Binding a Strand Edge and Its Neighboring Helices in a Luciferase-Like Monooxygenase

The exposed edge of a β-strand poses two chemical problems at once. Its backbone calls for regularly spaced hydrogen-bond partners, while the surrounding side chains call for complementary shape and charge. Such an edge, flanked by helices, formed the site on a luciferase-like monooxygenase from Lactobacillaceae.

Target sequence: MHSHGFIADDENEAVEVAFKNIKANFDRIGLTRGWAPMSREQFDGETKVGSFYVGNPETVARRMAETIDLLDLGRFDLVYGAGNQTAAQRERMIELYGTKVIPRVKEILAEKAAVK

Starting sequence of the 65-residue minibinder: MKRSSSSILFLIELEVSDLDDEEAIKIKRFVRKFFEKNPDAPDHVKFEYSNDDGEPTLTLYFDDD

Predicted complex (target, then binder):
Amino acid sequence: MHSHGFIADDENEAVEVAFKNIKANFDRIGLTRGWAPMSREQFDGETKVGSFYVGNPETVARRMAETIDLLDLGRFDLVYGAGNQTAAQRERMIELYGTKVIPRVKEILAEKAAVK
Amino acid sequence: MKRSSSSILFLIELEVSDLDDEEAIKIKRFVRKFFEKNPDAPDHVKFEYSNDDGEPTLTLYFDDD
């Protein structure tokens, strides 16, 4: 699975940072392709039911576990584009992914398997 | 099915068109230092730098077992 994402401690911070970064990249490509700029509503739709995995560790882990379980995935790829983020934001996301998100995904999937 | 929660491979791919070799080394050093000292971290993280197809990426592979 090849999905875009961003993780921060604060849910609102994660959403705002990701929106700015993803929109900037989308709109840059759209200038050459003739696309309308990405709206906040379009972005929000992708985070709720689409391919953007954005939020705090619990939010992202729940979304990832749902997708992995639904599609029976053996691999999950979170794509993180360089852009408007600072080095500190990048480092914190890597830290959160490895120390909180992945363990939480494993817990959720184990719980789902035990119930079935 | 073979693909239970304990066999899943987790990756982050950093699209790093502006990332030079020095910055890649800093990221490697950060990740190694942090995860070696953190009790909640995976046991190991593998790194792969690739410039195939002219699109430089730094990929981090997290322990799936």

All structures and effects on binding were computed by a structure prediction model, and none was measured. Initially, binder residues 9 to 15 formed a strand paired with the target's backbone from Gly74 to Tyr80, while a binder helix lay against the target helix spanning Arg90 to Thr99. Each design introduced substitutions into the best binder so far, called the incumbent.

The first design was Ile8→Arg + Glu15→Arg. Loop residue Ile8 had grazed the target around Leu73, and Glu15 had lain against target Val79 and Gly81. Our model estimated that the pair left binding essentially unchanged, so the incumbent stayed. Arg8 hydrogen-bonded to the backbone of target Leu73, while Arg15 lost Gly81 but added backbone pairing with Ala82. The new contacts apparently brought no net benefit.

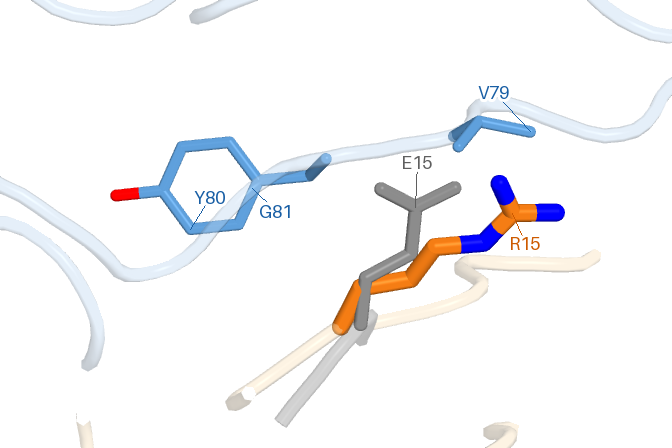
Glu15→Arg beside target Val79, Tyr80 and Gly81, with the old side chain gray, the new one orange and target residues blue. Here and below, any dashes link polar atoms that lie close in one sampled model; only those that persist from model to model count as bonds in the text.

Ala41→Gln + Asp65→Asn altered a loop alanine that skimmed target Gly98 and Thr99, and a terminal aspartate with no lasting partner. The pair had a neutral predicted influence and was set aside. Gln41 made the same faint contacts and Asn65 remained free, suggesting that neither position bore much load.

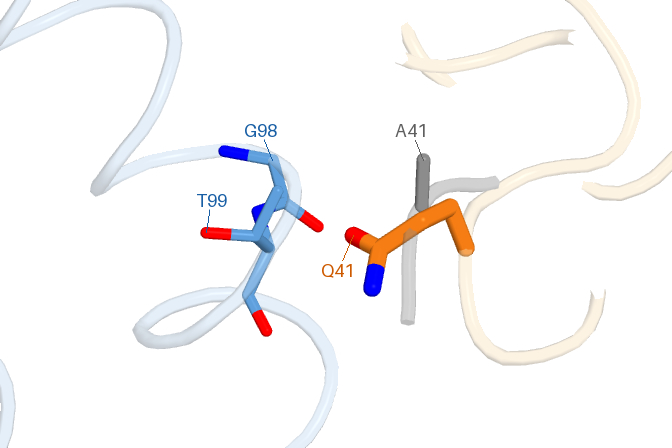
Ala41→Gln near target Gly98 and Thr99.

Phe10→Met replaced a strand residue nestled among target Met64, Ile68, Tyr97, Ile102 and Val105. Relative to the incumbent, this design was predicted to bind worse, and it was dropped. The model could not place it reliably. Methionine is hydrophobic, but its slender, flexible chain presumably filled this pocket less well than a rigid ring.

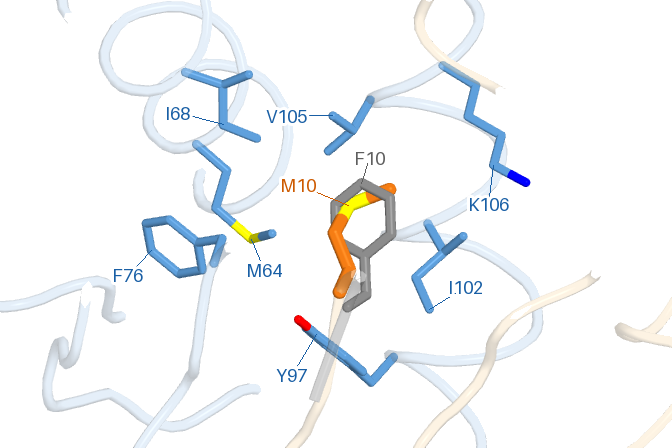
Phe10→Met among target Met64, Ile68, Phe76, Tyr97, Ile102 and Val105.

In Ser5→Pro + Asp64→Pro, the binder's serine had touched target Leu109 and its aspartate had brushed target Lys106. Our model estimated that these loop substitutions boosted binding, and the design became the incumbent. Pro5 rested against target Lys106, Leu109 and Ala110, while Pro64 made no persistent contact. Proline offers a nonpolar ring and restricts the backbone, either of which could have helped, although the two substitutions were not separated.

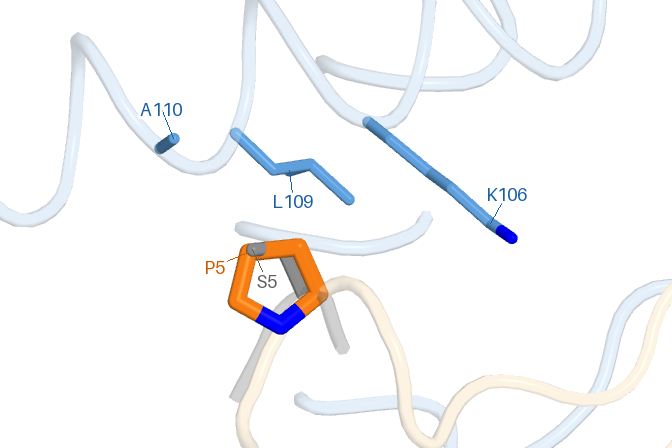
Ser5→Pro beside target Lys106, Leu109 and Ala110.

Leu9→Glu + Glu13→Phe changed two backbone-paired strand residues whose side chains lay on target Arg75 and Val79, respectively. The pair was predicted to disfavor binding and was not kept. Backbone pairing survived, Glu9 touched Arg75 without forming a salt bridge, and Phe13 covered target Asp77 and Val79. These contacts did not explain the decline.

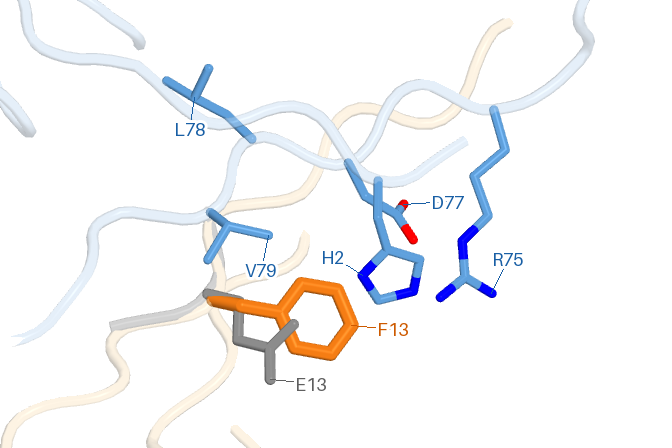
Glu13→Phe near target Arg75, Asp77, Leu78 and Val79.

Pro5→Lys + Phe34→Tyr exchanged the proline beside target Leu109 and a helix residue lying on target Glu95 and Thr99. This design was expected to bind about as well as the incumbent, which was retained. Lys5 lost the proline's contacts, whereas the Tyr34 hydroxyl hydrogen-bonded to Glu95. A loss and a gain may have canceled.

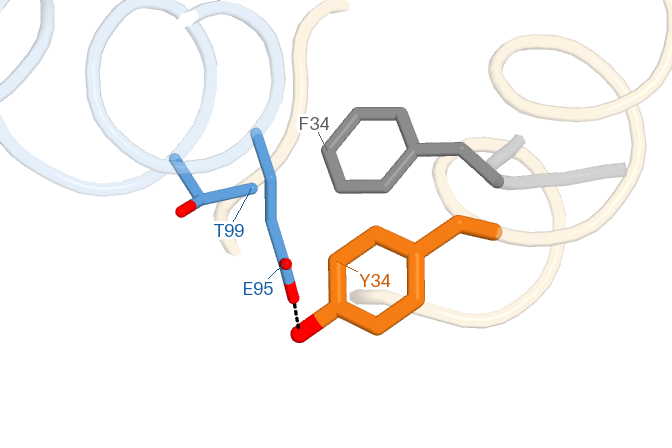
Phe34→Tyr beside target Glu95 and Thr99.

Asp40→His + Phe47→Tyr involved a loop and the binder's second strand, where neither residue had steadily touched the target. Our model estimated that the pair diminished binding, and it was discarded. Neither new residue reached the target, but binder Phe10 lost contact with target Lys106. Any effect was presumably indirect, perhaps through the binder's fold.

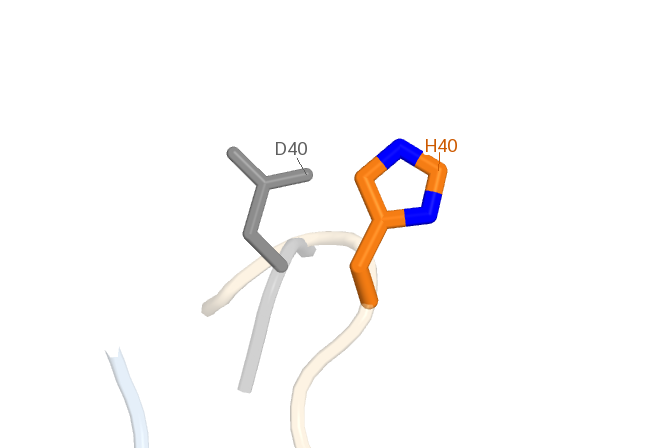
Asp40→His, with no target residue close enough to be drawn.

Next came Met1→Ser + Ile12→Leu + Glu15→Leu + Asp18→Gly. Met1 had grazed target Asp72, Ile12 had met Met93, Ile94 and Tyr97, Glu15 had lain on Val79, and Asp18 had lacked a steady partner. The set strongly disfavored predicted binding and was rejected. No dependable complex emerged. Glycine might have loosened the loop following the strand, but no single substitution could be blamed.

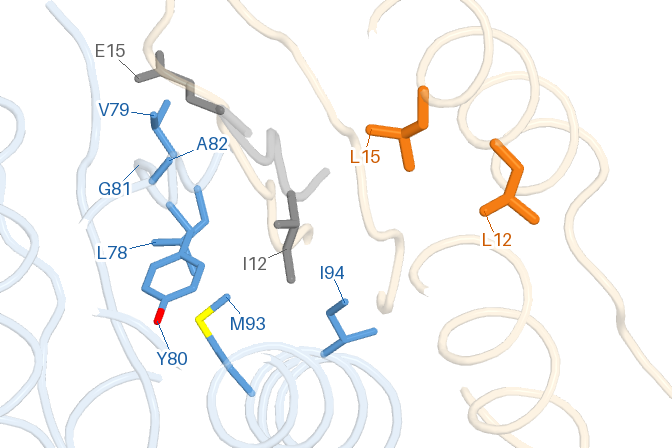
Glu15→Leu and Ile12→Leu, overlaid on the incumbent's pose, near target Leu78 through Ala82, Met93 and Ile94.

Phe10→Ala changed the residue in the pocket lined by target Met64, Ile68, Ile102 and Val105. Relative to the incumbent, the design was predicted to bind far worse, and it was abandoned. Its position on the target was uncertain. A methyl group would leave most of the pocket empty, consistent with a larger penalty than methionine incurred.

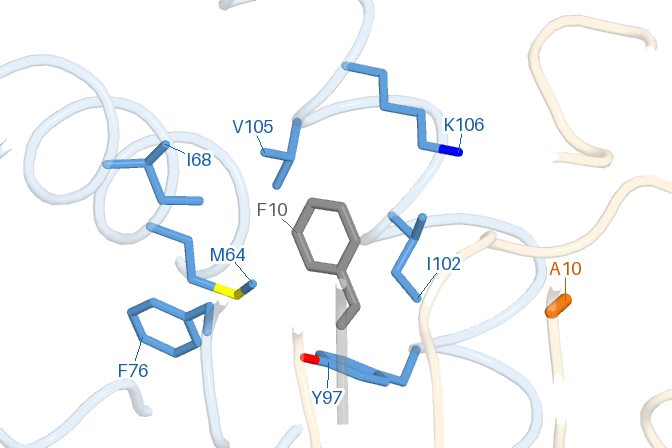
Phe10→Ala, overlaid on the incumbent's pose, among target Met64, Ile68, Phe76, Tyr97, Ile102 and Val105.

Glu13→Pro replaced a residue that touched target Val79 and paired with the backbone of Leu78 and Tyr80. Our model estimated that it sharply diminished binding, so the incumbent stood. No trustworthy arrangement was found. Proline lacks an amide hydrogen and distorts β-strands, so the ring accepted in a loop likely broke the pairing here.

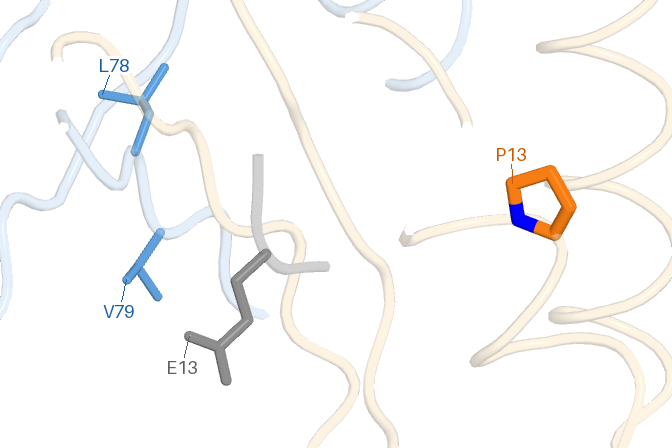
Glu13→Pro, overlaid on the incumbent's pose, beside target Leu78 and Val79.

Met1→Ser + Leu11→Val + Leu14→Ile + Glu15→Leu chiefly altered the pairing strand. Met1 had skimmed target Asp72, Leu11 had touched Arg75 and Asp77, Leu14 had met Tyr80, and Glu15 had met Val79. The set was predicted to favor binding and became the incumbent. Val11 kept its backbone bonds, Ile14 additionally reached target Ile94, and Leu15 spread across Val79, Tyr80 and Gly81. Elsewhere, binder Lys2 gained a salt bridge to target Asp69. Valine and isoleucine are β-branched and suit strands, so strand stability and added nonpolar contact may both have contributed.

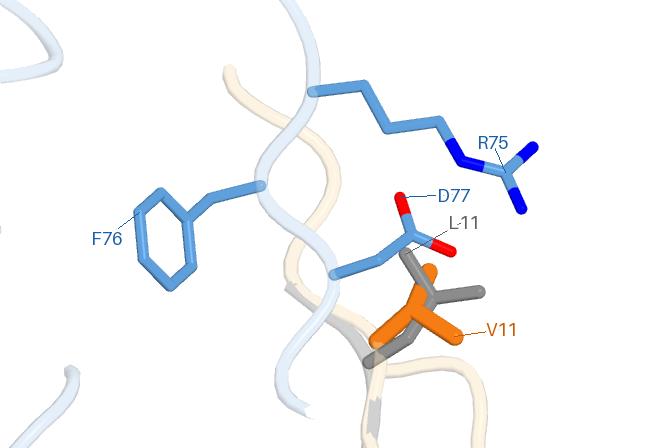
Leu11→Val beside target Arg75, Phe76 and Asp77.

Ile12→Leu was then made alone, at a position now touching target Tyr80, Met93 and Tyr97. The design was predicted to bind better than the incumbent and replaced it. Leu12 kept Tyr97 and traded the other contacts for target Leu78. Because these residues are isomers, shape was the likely cause, with leucine's more distant branch fitting better between the target's strand and helix. The result also cast suspicion on Asp18→Gly, the only member of its earlier set not since adopted.

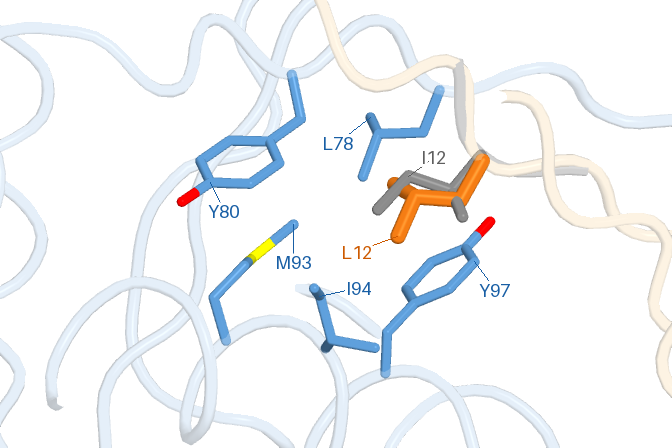
Ile12→Leu among target Leu78, Tyr80, Met93, Ile94 and Tyr97.

Asp18→Ala changed a loop residue that lightly contacted target Asn25, Arg28 and Gly83. Our model estimated that it diminished binding, and aspartate was retained. Ala18 brushed only Gly83. The carboxylate may have offered weak attraction to Arg28 or supported the binder's loop, and glycine would likewise have lacked it.

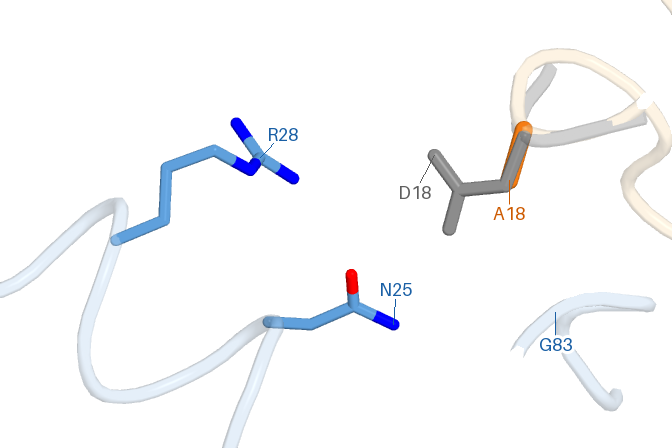
Asp18→Ala near target Asn25, Arg28 and Gly83.

Lys2→Ile + Val11→Ala + Leu19→Tyr + Ile27→Met spanned loops, strand and helix. Lys2 had bonded to target Asp69, Val11 had touched Asp77, Leu19 had met Ala82 and Arg90, and Ile27 had also met Arg90. The set was predicted to disfavor binding greatly and was dropped. The salt bridge vanished, Tyr19 lost Arg90, and Met27 scarcely reached it. Ala11 remained paired, though alanine is a poorer strand former. Several losses may have accumulated.

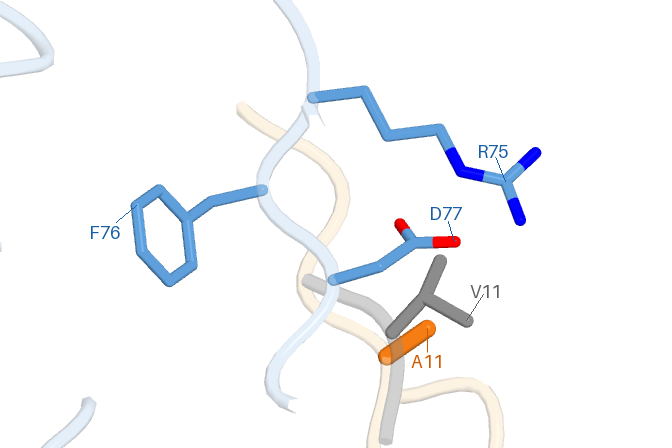
Val11→Ala beside target Arg75, Phe76 and Asp77.

In Phe10→Lys + Ile27→Thr + Phe62→Val + Asp65→Ser, Phe10 had occupied the pocket and Ile27 had touched target Arg90. Phe62, on the binder's third strand, had covered target Tyr97, Gly98 and Ile102, while Asp65 had been free. The design was expected to bind far worse than the incumbent and was rejected. The model settled on no clear complex. Burying lysine's charge would be costly, but the smaller residues at positions 27 and 62 could also have hurt.

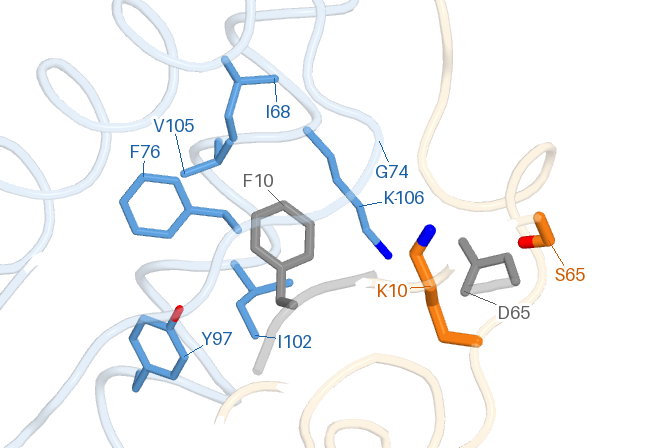
Phe10→Lys and Asp65→Ser, overlaid on the incumbent's pose, with target Ile68, Phe76, Tyr97, Ile102, Val105 and Lys106.

Lys2→Leu + Ile8→Arg + Leu9→Phe + Phe10→Met replaced residues that had contacted target Asp69, Gly74, Arg75 and the pocket, respectively. Our model estimated that binding fell steeply, and the incumbent remained. Arg8 formed a salt bridge with target Asp72, but Leu2 had no stable partner, Phe9 lost Arg75, and Met10 lost Ile68 and Phe76. Poorer pocket filling agreed with the result for Phe10→Met alone, although the other substitutions may have deepened the penalty.

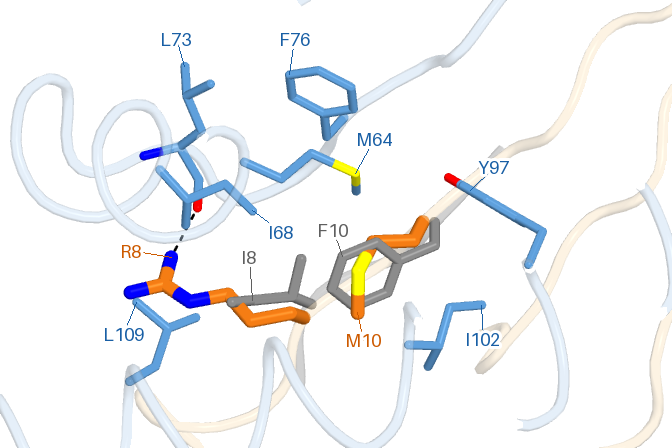
Phe10→Met and Ile8→Arg near target Met64, Ile68, Leu73, Phe76 and Ile102.

Asp65→Asn, by itself, neutralized a terminal side chain with no steady target contact. Its predicted influence on binding was neutral, and it was not carried forward. Asn65 also remained unengaged, so this charge appeared to matter little.

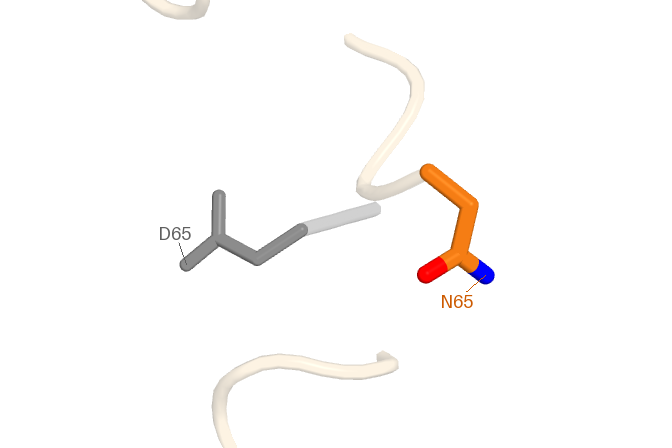
Asp65→Asn, with the old binder overlaid on the new pose and no target residue close enough to be drawn.

Arg3→Ile replaced a loop residue that formed a salt bridge with target Asp72, hydrogen-bonded to its backbone, and lay along Leu73 and Gly74. The design was predicted to bind about as well as the incumbent, which stayed. Ile3 touched all three residues and bonded to Asp72 through its own backbone. Nonpolar contact apparently compensated for the exposed salt bridge.

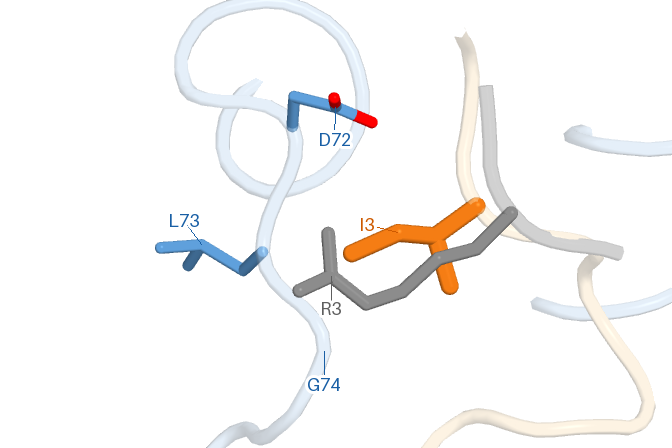
Arg3→Ile beside target Asp72, Leu73 and Gly74.

Arg3→Ile + Leu9→Glu + Glu13→Phe + Ile27→Leu combined previously tried substitutions with a new one in the helix. Arg3 had engaged target Asp72, Leu9 had touched Arg75, Glu13 had lain on Val79 near the like-charged Asp77, and Ile27 had met Arg90. Our model estimated that the set boosted binding, making it the incumbent. Ile3 and Glu9 made the contacts seen in their earlier designs, Phe13 covered Asp77 and Val79, and Leu27 reached Ile94 as well as Arg90. Relief of charge repulsion and added helix contact were plausible causes. However, Leu9→Glu + Glu13→Phe had lowered predicted binding earlier, so its value seemingly depended on context, and no substitution could be credited alone.

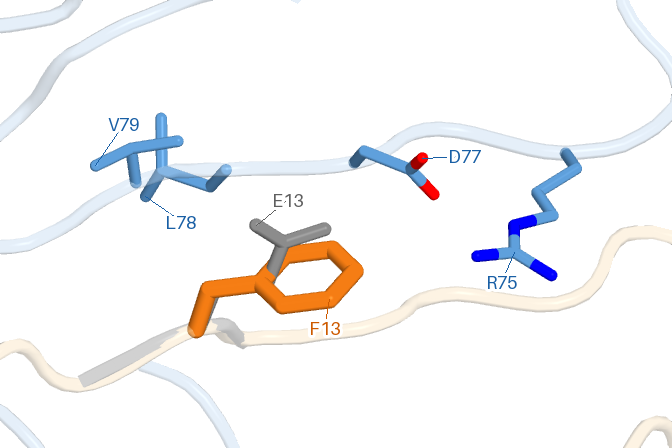
Glu13→Phe beside target Arg75, Asp77, Leu78 and Val79.

This design was the best overall, with a confidently modeled interface and far better predicted binding than the start. It carried Met1→Ser + Arg3→Ile + Ser5→Pro + Leu9→Glu + Leu11→Val + Ile12→Leu + Glu13→Phe + Leu14→Ile + Glu15→Leu + Ile27→Leu + Asp64→Pro.

Final sequence: SKISPSSIEFVLFILVSDLDDEEAIKLKRFVRKFFEKNPDAPDHVKFEYSNDDGEPTLTLYFDPD

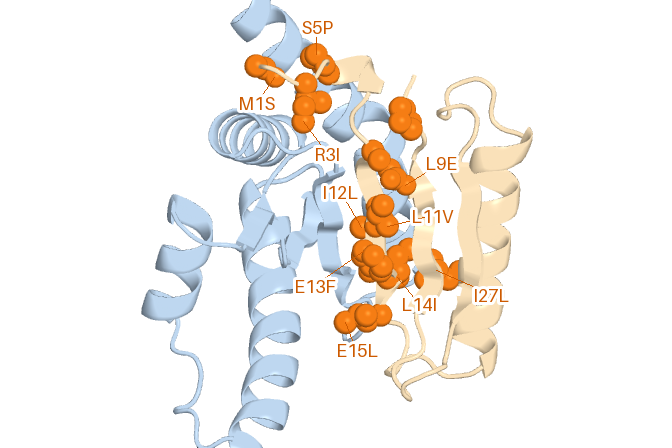
The final complex, with the target pale blue, the binder pale orange, and side chains that differ from the start shown as orange spheres.

The predictions favored an unbroken binder strand at positions 9 to 15, paired with the target from Gly74 to Ala82. They called for phenylalanine at position 10, filling the pocket of target Met64, Ile68, Phe76, Ile102 and Val105, and preferred leucine at 12, against target Leu78 and Tyr97. Val11, Phe13, Ile14 and Leu15 supplied further nonpolar surface, though each was adopted only in combination. Beyond the strand, the favored design placed binder Leu27, Phe30, Phe34, Phe35 and Phe62 along the target's helical surface from Arg90 to Ile102, with Pro5 against target Leu109 and Glu23 paired with target Arg90. Peripheral charges varied in importance, since binder Asp18 appeared worth keeping while Arg3 and Asp65 were replaceable. Above all, the predictions argued against proline within the pairing strand and against a smaller, more flexible or charged side chain at position 10.